Biochemist: A tryptophan in a loop stands out among the many acidic residues at this site on pilin, from Pseudomonadota. The binder is a 75-residue minibinder.

The target sequence is: MKHPLTLALAFVSLSSAIAMADATVQIVNQSGWELHEIYFSPASQDNWGEDHLGEDVLEQGDSLTLTGVESGNWDIRLVDEDGDECTLEDVHITESEQWVVTEDDLLGCQAATD

The starting binder is: RQRPPENSPERIDANGIPYELSSPPDPEVRERQRESQVEQFERALERLLAKGVITPAQAYRLARRFFARLRRRRQ

Computed backbone of the complex, before any changes:
Amino acid sequence: MKHPLTLALAFVSLSSAIAMADATVQIVNQSGWELHEIYFSPASQDNWGEDHLGEDVLEQGDSLTLTGVESGNWDIRLVDEDGDECTLEDVHITESEQWVVTEDDLLGCQAATD
Amino acid sequence: RQRPPENSPERIDANGIPYELSSPPDPEVRERQRESQVEQFERALERLLAKGVITPAQAYRLARRFFARLRRRRQ
């Protein structure tokens, strides 16, 4: 009579899969400015690719949600209704994130991009 | 150009990333938010100046653009 039954440790590899799994990135416009173009592309890519807004406009409260962002470095470009640009390069994304773009964020980024 | 519907269909970008656009469902809330935009802008400039993120020359240019835009929207 003996026997420790070996505990079957079900390692929850979800943490590892989540670390390797795609992230959800949400950009919410909470500024007083309409966003007319949004680009989101790998930092390794030499061009911006497509504008994710197309014929739509992100007014205050509106959002863009990307649901398949691989862990890595990404470039983000926002263009507002006057053509003023906010560019963030080499944004390191490893987990799901929300960016609530406030007036401060937008204006500060535009000033730094100039 | 128009804002997206409350629940836009999912799209796929050139890098294969699924994405969607969304609007909040209550348009009356947005009307009140717009009425406070001048205060939000002025306080944002004050904060950015206090933090040293922007210079007074940058703040002046931002202000001229903002008020020009605000006049266009009210037309």

Structural biologist: All structures and binding effects here are computed, not measured. That tryptophan is target Trp33, which meets the binder's second helix. The binder's second strand pairs with target Ser63, Thr65 and Thr67. Each mutant is built on, and compared with, the best design so far, called the reference.

Biochemist: What happens with binder Asp13 to Tyr, Ala14 to Ile, Leu21 to Glu and Arg30 to Tyr?

Structural biologist: The calculation strongly disfavors this mutant and finds no reliable pose. In the reference, Asp13 hydrogen-bonds to target His52, and Leu21 lies against target Leu53, Asp56 and Leu64. A carboxylate probably suits those leucines and that acid poorly, but no replacement is tested alone.

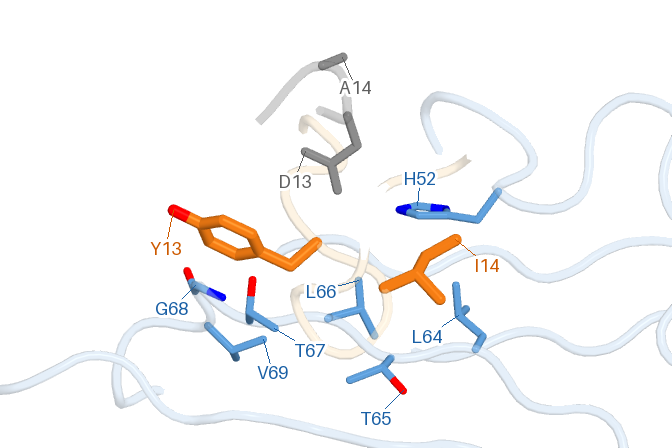
Asp13 to Tyr and Ala14 to Ile, overlaid on the reference pose near target His52 and Leu66, with old side chains gray, new ones orange and target residues blue. Dashes in these pictures mark polar contacts in a single prediction; the discussion ignores those that don't recur across predictions.

Biochemist: And Ile54 to Val, in the loop between the helices?

Structural biologist: It is expected to reduce affinity. Valine rests against target Ala111, which isoleucine only grazes, while distant binder Arg1 loses its hydrogen bonds to the target backbone. The local contacts do not explain the result.

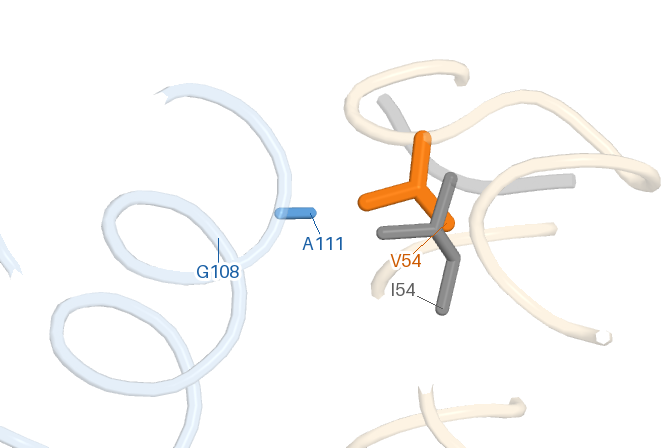
Ile54 to Val beside target Gly108 and Ala111.

Biochemist: How about Ala14 to Glu, Ser23 to Gly and Arg65 to Lys?

Structural biologist: This mutant is favored by the calculation and becomes the reference. On the second helix, Lys65 keeps the salt bridge to target Asp84 and also touches Asp82. In the loops, Glu14 gains a backbone hydrogen bond to target Glu50 despite their like charges, and Gly23 gives up serine's bond to target Asp62. Credit belongs to the set.

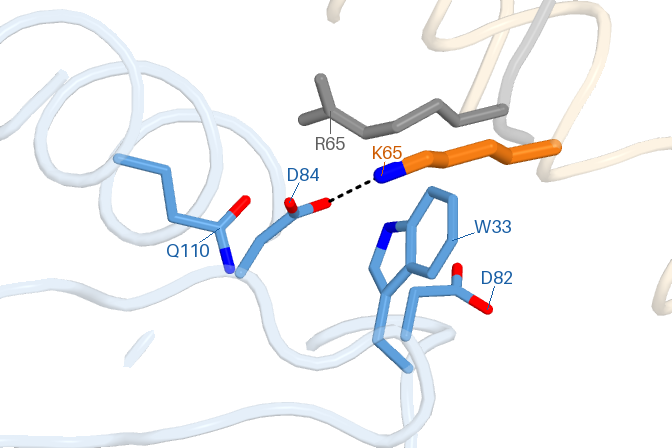
Arg65 to Lys near target Trp33, Asp82 and Asp84.

Biochemist: What of Ser22 to Leu, Phe41 to Arg and Phe66 to Met?

Structural biologist: Expected affinity falls sharply, and no dependable pose emerges. Both phenylalanines touch target Trp33 in the reference, and Phe41 also meets target Leu107. Removing both rings and adding a charge plausibly spoils this hydrophobic cluster.

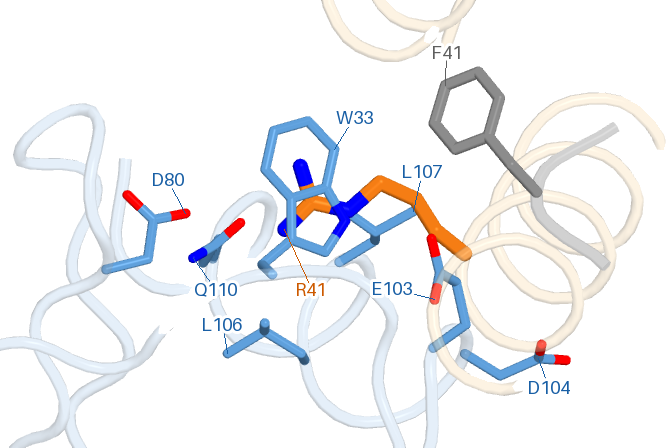
Phe41 to Arg, overlaid on the reference pose near target Trp33 and Leu107.

Biochemist: And Gln2 to Arg, Pro18 to Ala, Pro24 to Val and Ala44 to Ser?

Structural biologist: Together they are expected to enhance affinity greatly, and all carry forward. Positions 2 and 18 keep their backbone pairing. The Val24 backbone gains a hydrogen bond to target Asp62, and Ser44, on the first helix, gains one to target Asp104. Arg2 may suit its acidic surroundings, though the individual contributions are unresolved.

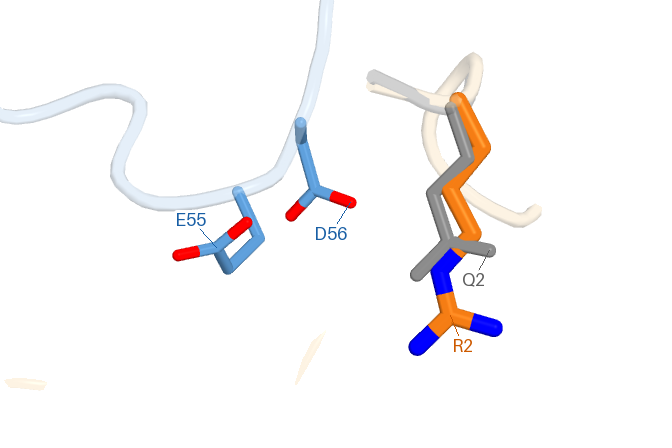
Gln2 to Arg beside target Glu55 and Asp56.

Biochemist: What about Arg2 to Glu, Ala18 to Lys, Arg34 to Asn and Arg73 to Tyr?

Structural biologist: That set is heavily disfavored by the calculation. Glu2 loses the backbone bond to target Glu55, and Tyr73 offers hydrogen bonds where arginine forms salt bridges with target Glu34 and Glu81. Shedding positive charge against so acidic a surface is a likely cause.

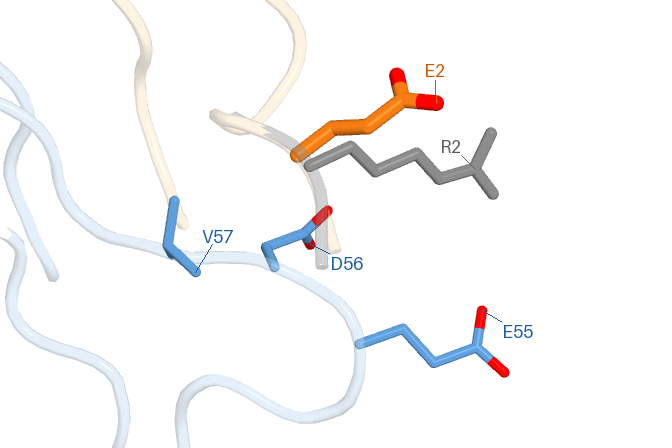
Arg2 to Glu near target Glu55, Asp56 and Val57.

Biochemist: How do Ala18 to Leu, Gln40 to Arg, Ser44 to Ala and Leu48 to Tyr fare?

Structural biologist: They are expected to reduce affinity substantially. Along the first helix, Arg40 trades hydrogen bonds with target Gln60 and Glu103 for a salt bridge to the latter. Ala44 loses the bond to target Asp104, and Tyr48 reaches that residue's backbone but leaves target Leu107. The new polar contacts apparently fail to compensate.

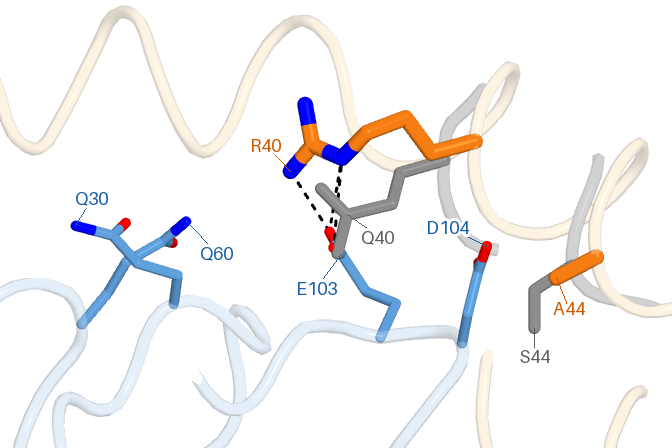
Gln40 to Arg and Ser44 to Ala near target Gln60, Glu103 and Asp104, with the old binder laid onto the new pose.

Biochemist: And Glu10 to Leu, Leu21 to Tyr, Gln40 to Arg and Ser44 to Trp?

Structural biologist: The calculation strongly disfavors them and cannot place the binder reliably. In the reference, Leu21 nestles against target Leu53 and Leu64, and Ser44 against target Glu103. Large rings may crowd both places.

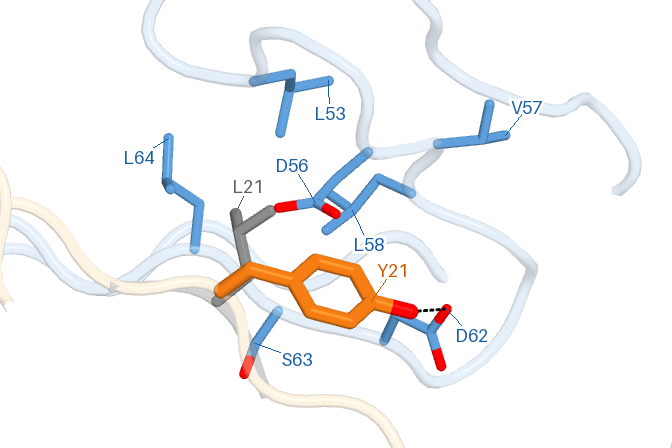
Leu21 to Tyr among target Leu53, Asp56 and Leu64.

Biochemist: What follows from Ala18 to Ser, Tyr19 to Thr and Arg73 to Lys?

Structural biologist: A large drop in affinity is expected. On the second strand, Tyr19 spans target Glu50, His52, Leu64 and Leu66, hydrogen-bonding to the glutamate. The shorter threonine reaches only His52 and Leu66 of that patch. Lys73 keeps the bridge to target Glu81 but loses Glu34, so either change could matter.

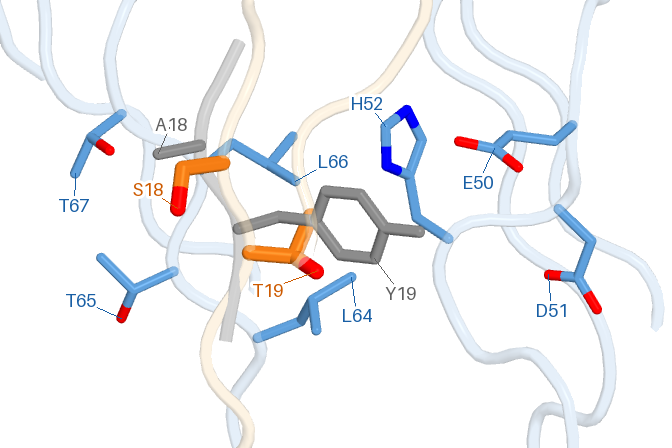
Tyr19 to Thr and Ala18 to Ser near target Glu50, His52 and Leu66.

Biochemist: How about Arg3 to Glu, Asp13 to Phe, Gln33 to Leu and Gln58 to Phe?

Structural biologist: This mutant is disfavored by the calculation. The pose shifts, and positions 3, 13 and 33 let go of the target, including the hydrogen bond to its His52. Phe58 gains contact with target Ala111 and Asp114, seemingly too little in return.

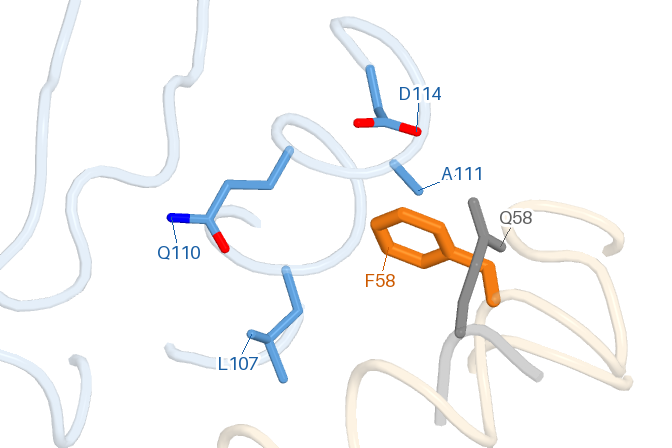
Gln58 to Phe near target Ala111 and Asp114.

Biochemist: What does Glu20 to Thr do alone?

Structural biologist: Predicted affinity hardly changes, so the reference stays. Either residue pairs with target Thr65 through its backbone, which may explain the tolerance.

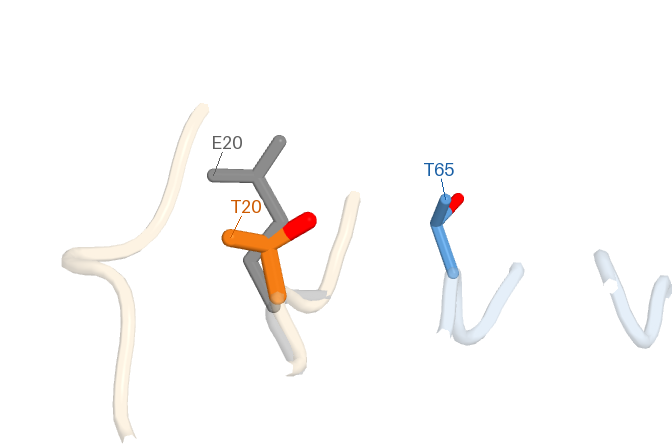
Glu20 to Thr opposite target Thr65.

Biochemist: And Ser22 to Trp?

Structural biologist: The calculation is essentially indifferent, and serine stays. This strand position keeps its backbone bond to target Ser63 despite the added bulk.

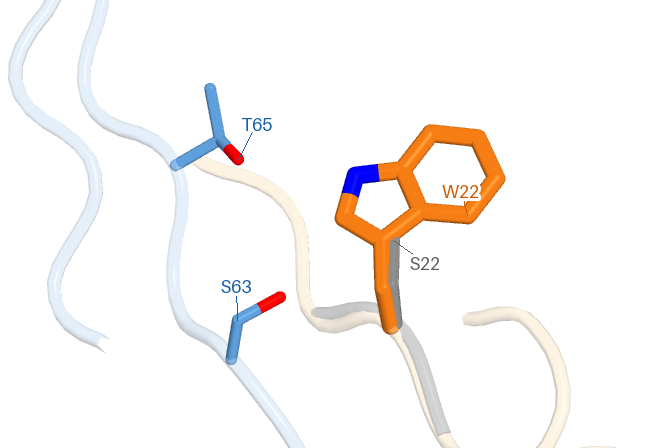
Ser22 to Trp near target Ser63 and Thr65.

Biochemist: What about Asp13 to Leu, Ala18 to Glu and Tyr19 to Phe?

Structural biologist: These are expected to reduce affinity greatly. Leu13 loses target His52, while Phe19 retains most ring contacts but lacks the hydroxyl that bonds to target Glu50. Binder Arg2 also loses its backbone pairing. The polar contacts appear valuable, although the added charge of Glu18 could contribute.

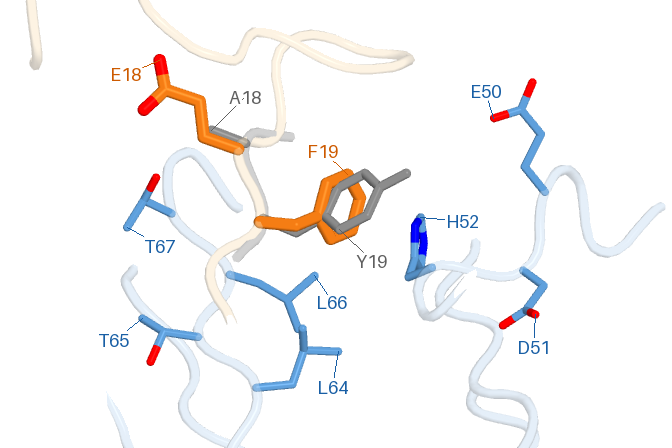
Tyr19 to Phe and Ala18 to Glu near target Glu50, His52 and Thr67.

Biochemist: And Arg69 to Met, on the second helix?

Structural biologist: It is expected to enhance affinity, and it joins the reference. Methionine gives up a salt bridge to target Glu81 and a hydrogen bond to the target's Gly32 backbone, yet stays against Trp33. A flexible, nonpolar side chain may suit that indole better. Binder Lys65 also gains a bridge to target Asp80.

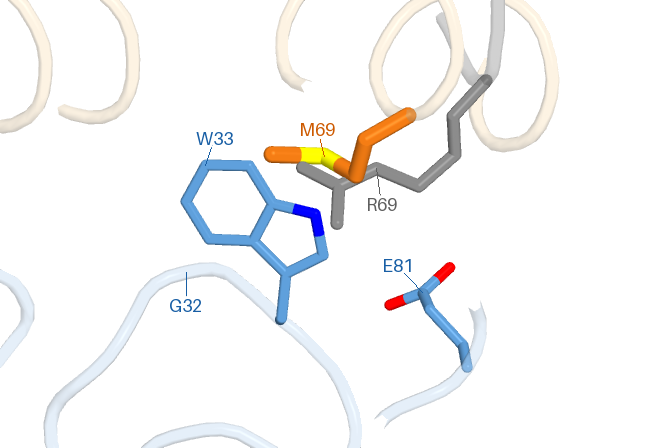
Arg69 to Met beside target Gly32, Trp33 and Glu81.

Biochemist: What comes of Arg3 to Asn, Ala18 to Asn, Tyr19 to Ser and Arg72 to His?

Structural biologist: The calculation disfavors them severely, leaving no trustworthy pose. They remove the Tyr19 ring and the arginines that bridge to target Asp62, Glu81 and Asp82, probably loosening several anchors at once.

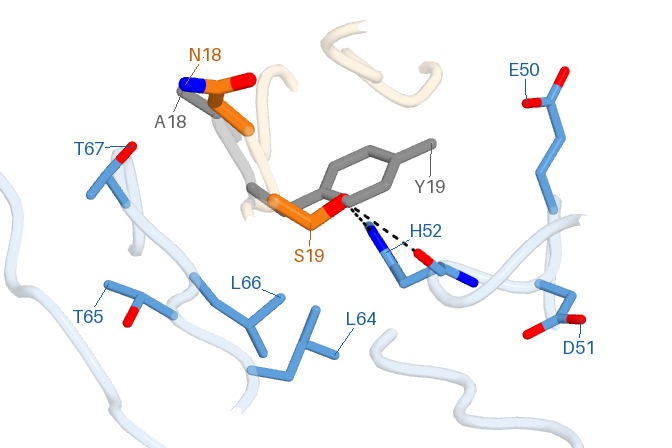
Tyr19 to Ser and Ala18 to Asn near target His52, Leu64 and Leu66.

Biochemist: How do Ser22 to Trp, Gln33 to Arg, Ser36 to Gly and Lys65 to Arg fare?

Structural biologist: Expected affinity is much lower. The contacts explain little, since strand pairing persists and Arg65 still bridges to target Asp80, Asp82 and Asp84. It does lose lysine's contact with target Trp33, and Gly36 might destabilize the first helix.

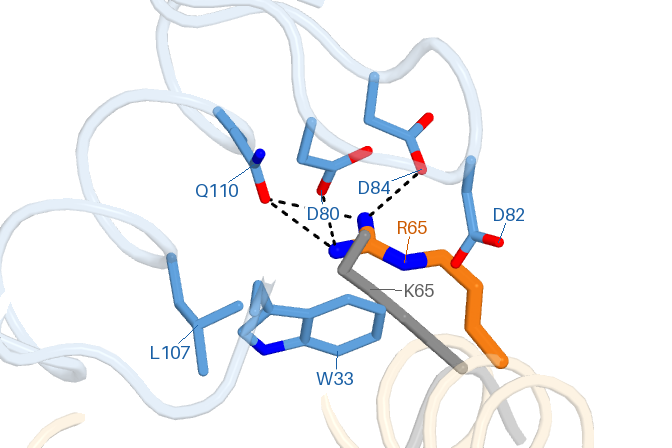
Lys65 to Arg among target Trp33, Asp80, Asp82 and Asp84.

Biochemist: And Glu20 to Ser, Gln33 to Leu and Ser44 to Ala?

Structural biologist: Affinity is expected to stay about level, and the reference stands. Ser20 still pairs with target Thr65, and Leu33 still touches target Gln60. Ala44 loses the hydrogen bond to target Asp104, suggesting that this bond is dispensable.

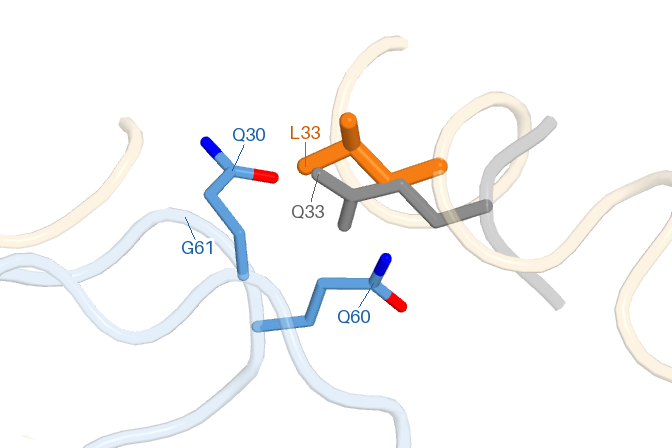
Gln33 to Leu near target Gln30, Gln60 and Gly61.

Biochemist: What of Pro4 to Ala, Gln33 to Arg and Ala63 to Arg?

Structural biologist: The calculation shows no clear preference, so none is kept. Ala4, which unlike proline has an amide hydrogen, pairs with the backbone of target Val57. Arg33 loses target Gln60, and position 63 makes no lasting contact either way.

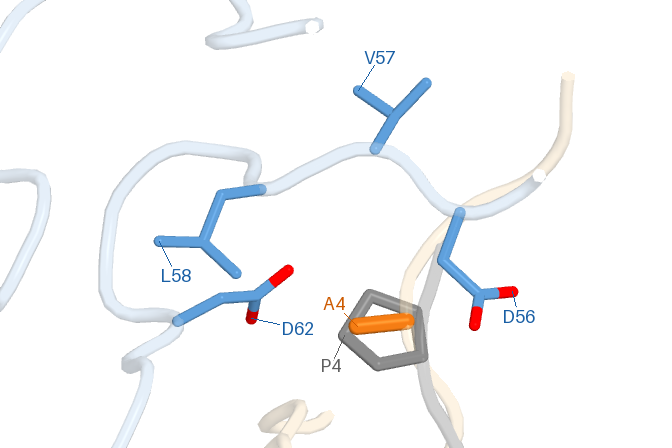
Pro4 to Ala near target Val57 and Asp62.

Biochemist: How about Ile12 to Thr, Glu20 to Thr and Val38 to Pro?

Structural biologist: The calculation favors this mutant, making it the reference. The replaced residues do not reveal why: Thr12 still grazes target Glu50, Thr20 keeps its backbone pairing, and position 38 stays off the target. Proline may reshape the first helix, where neighboring Gln37 gains contacts with target Gly32 and Gln60, but that is conjecture.

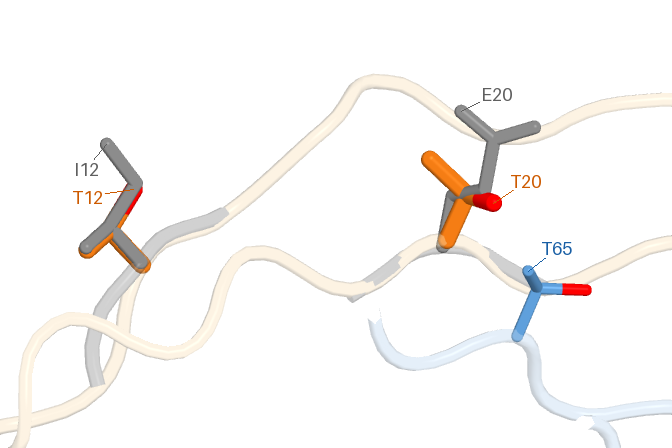
Glu20 to Thr and Ile12 to Thr, with target Thr65.

Biochemist: Which design is best overall?

Structural biologist: That latest reference, which the calculation strongly favors over the start and places with confidence. It carries Arg2, Thr12, Glu14, Ala18, Thr20, Gly23, Val24, Pro38, Ser44, Lys65 and Met69.

Its sequence is: RRRPPENSPERTDENGIAYTLSGVPDPEVRERQRESQPEQFERSLERLLAKGVITPAQAYRLARKFFAMLRRRRQ

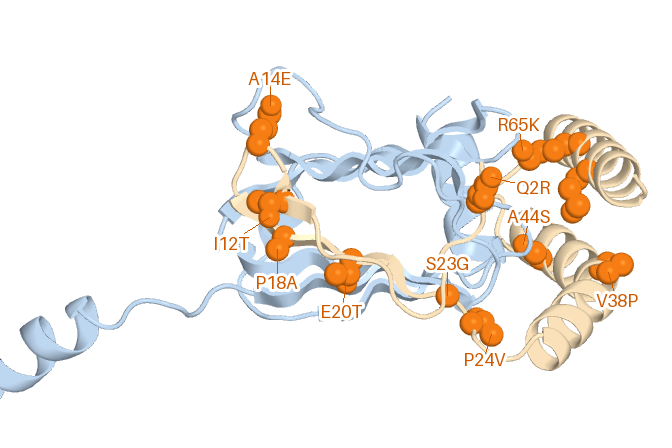
The final complex, with the target pale blue, the binder pale orange and side chains that differ from the start as orange spheres.

Biochemist: So what does this target want from a binder?

Structural biologist: The predictions favor a strand whose backbone pairs with target Thr67, Thr65 and Ser63 through positions 18, 20 and 22, the latter two accepting varied side chains. Between them, Tyr19 and Leu21 cover the target's leucines, with Ile17 alongside and Asp13 bonding to target His52. Around target Trp33 and Leu107, they favor nonpolar side chains: Phe41, Leu48, Phe66 and Met69. Positive residues, notably Lys65, Arg72 and Arg73, match the target's acids from Asp80 to Asp84.

They disfavor mutants that replace Asp13 or Tyr19, put charge or bulk at position 21, remove the phenylalanines, or swap Gln40 for arginine, though these lessons come from combined replacements. Stripping arginines from the acidic rim is generally disfavored too, but at position 69, against the target's tryptophan, they prefer methionine even at the cost of a salt bridge.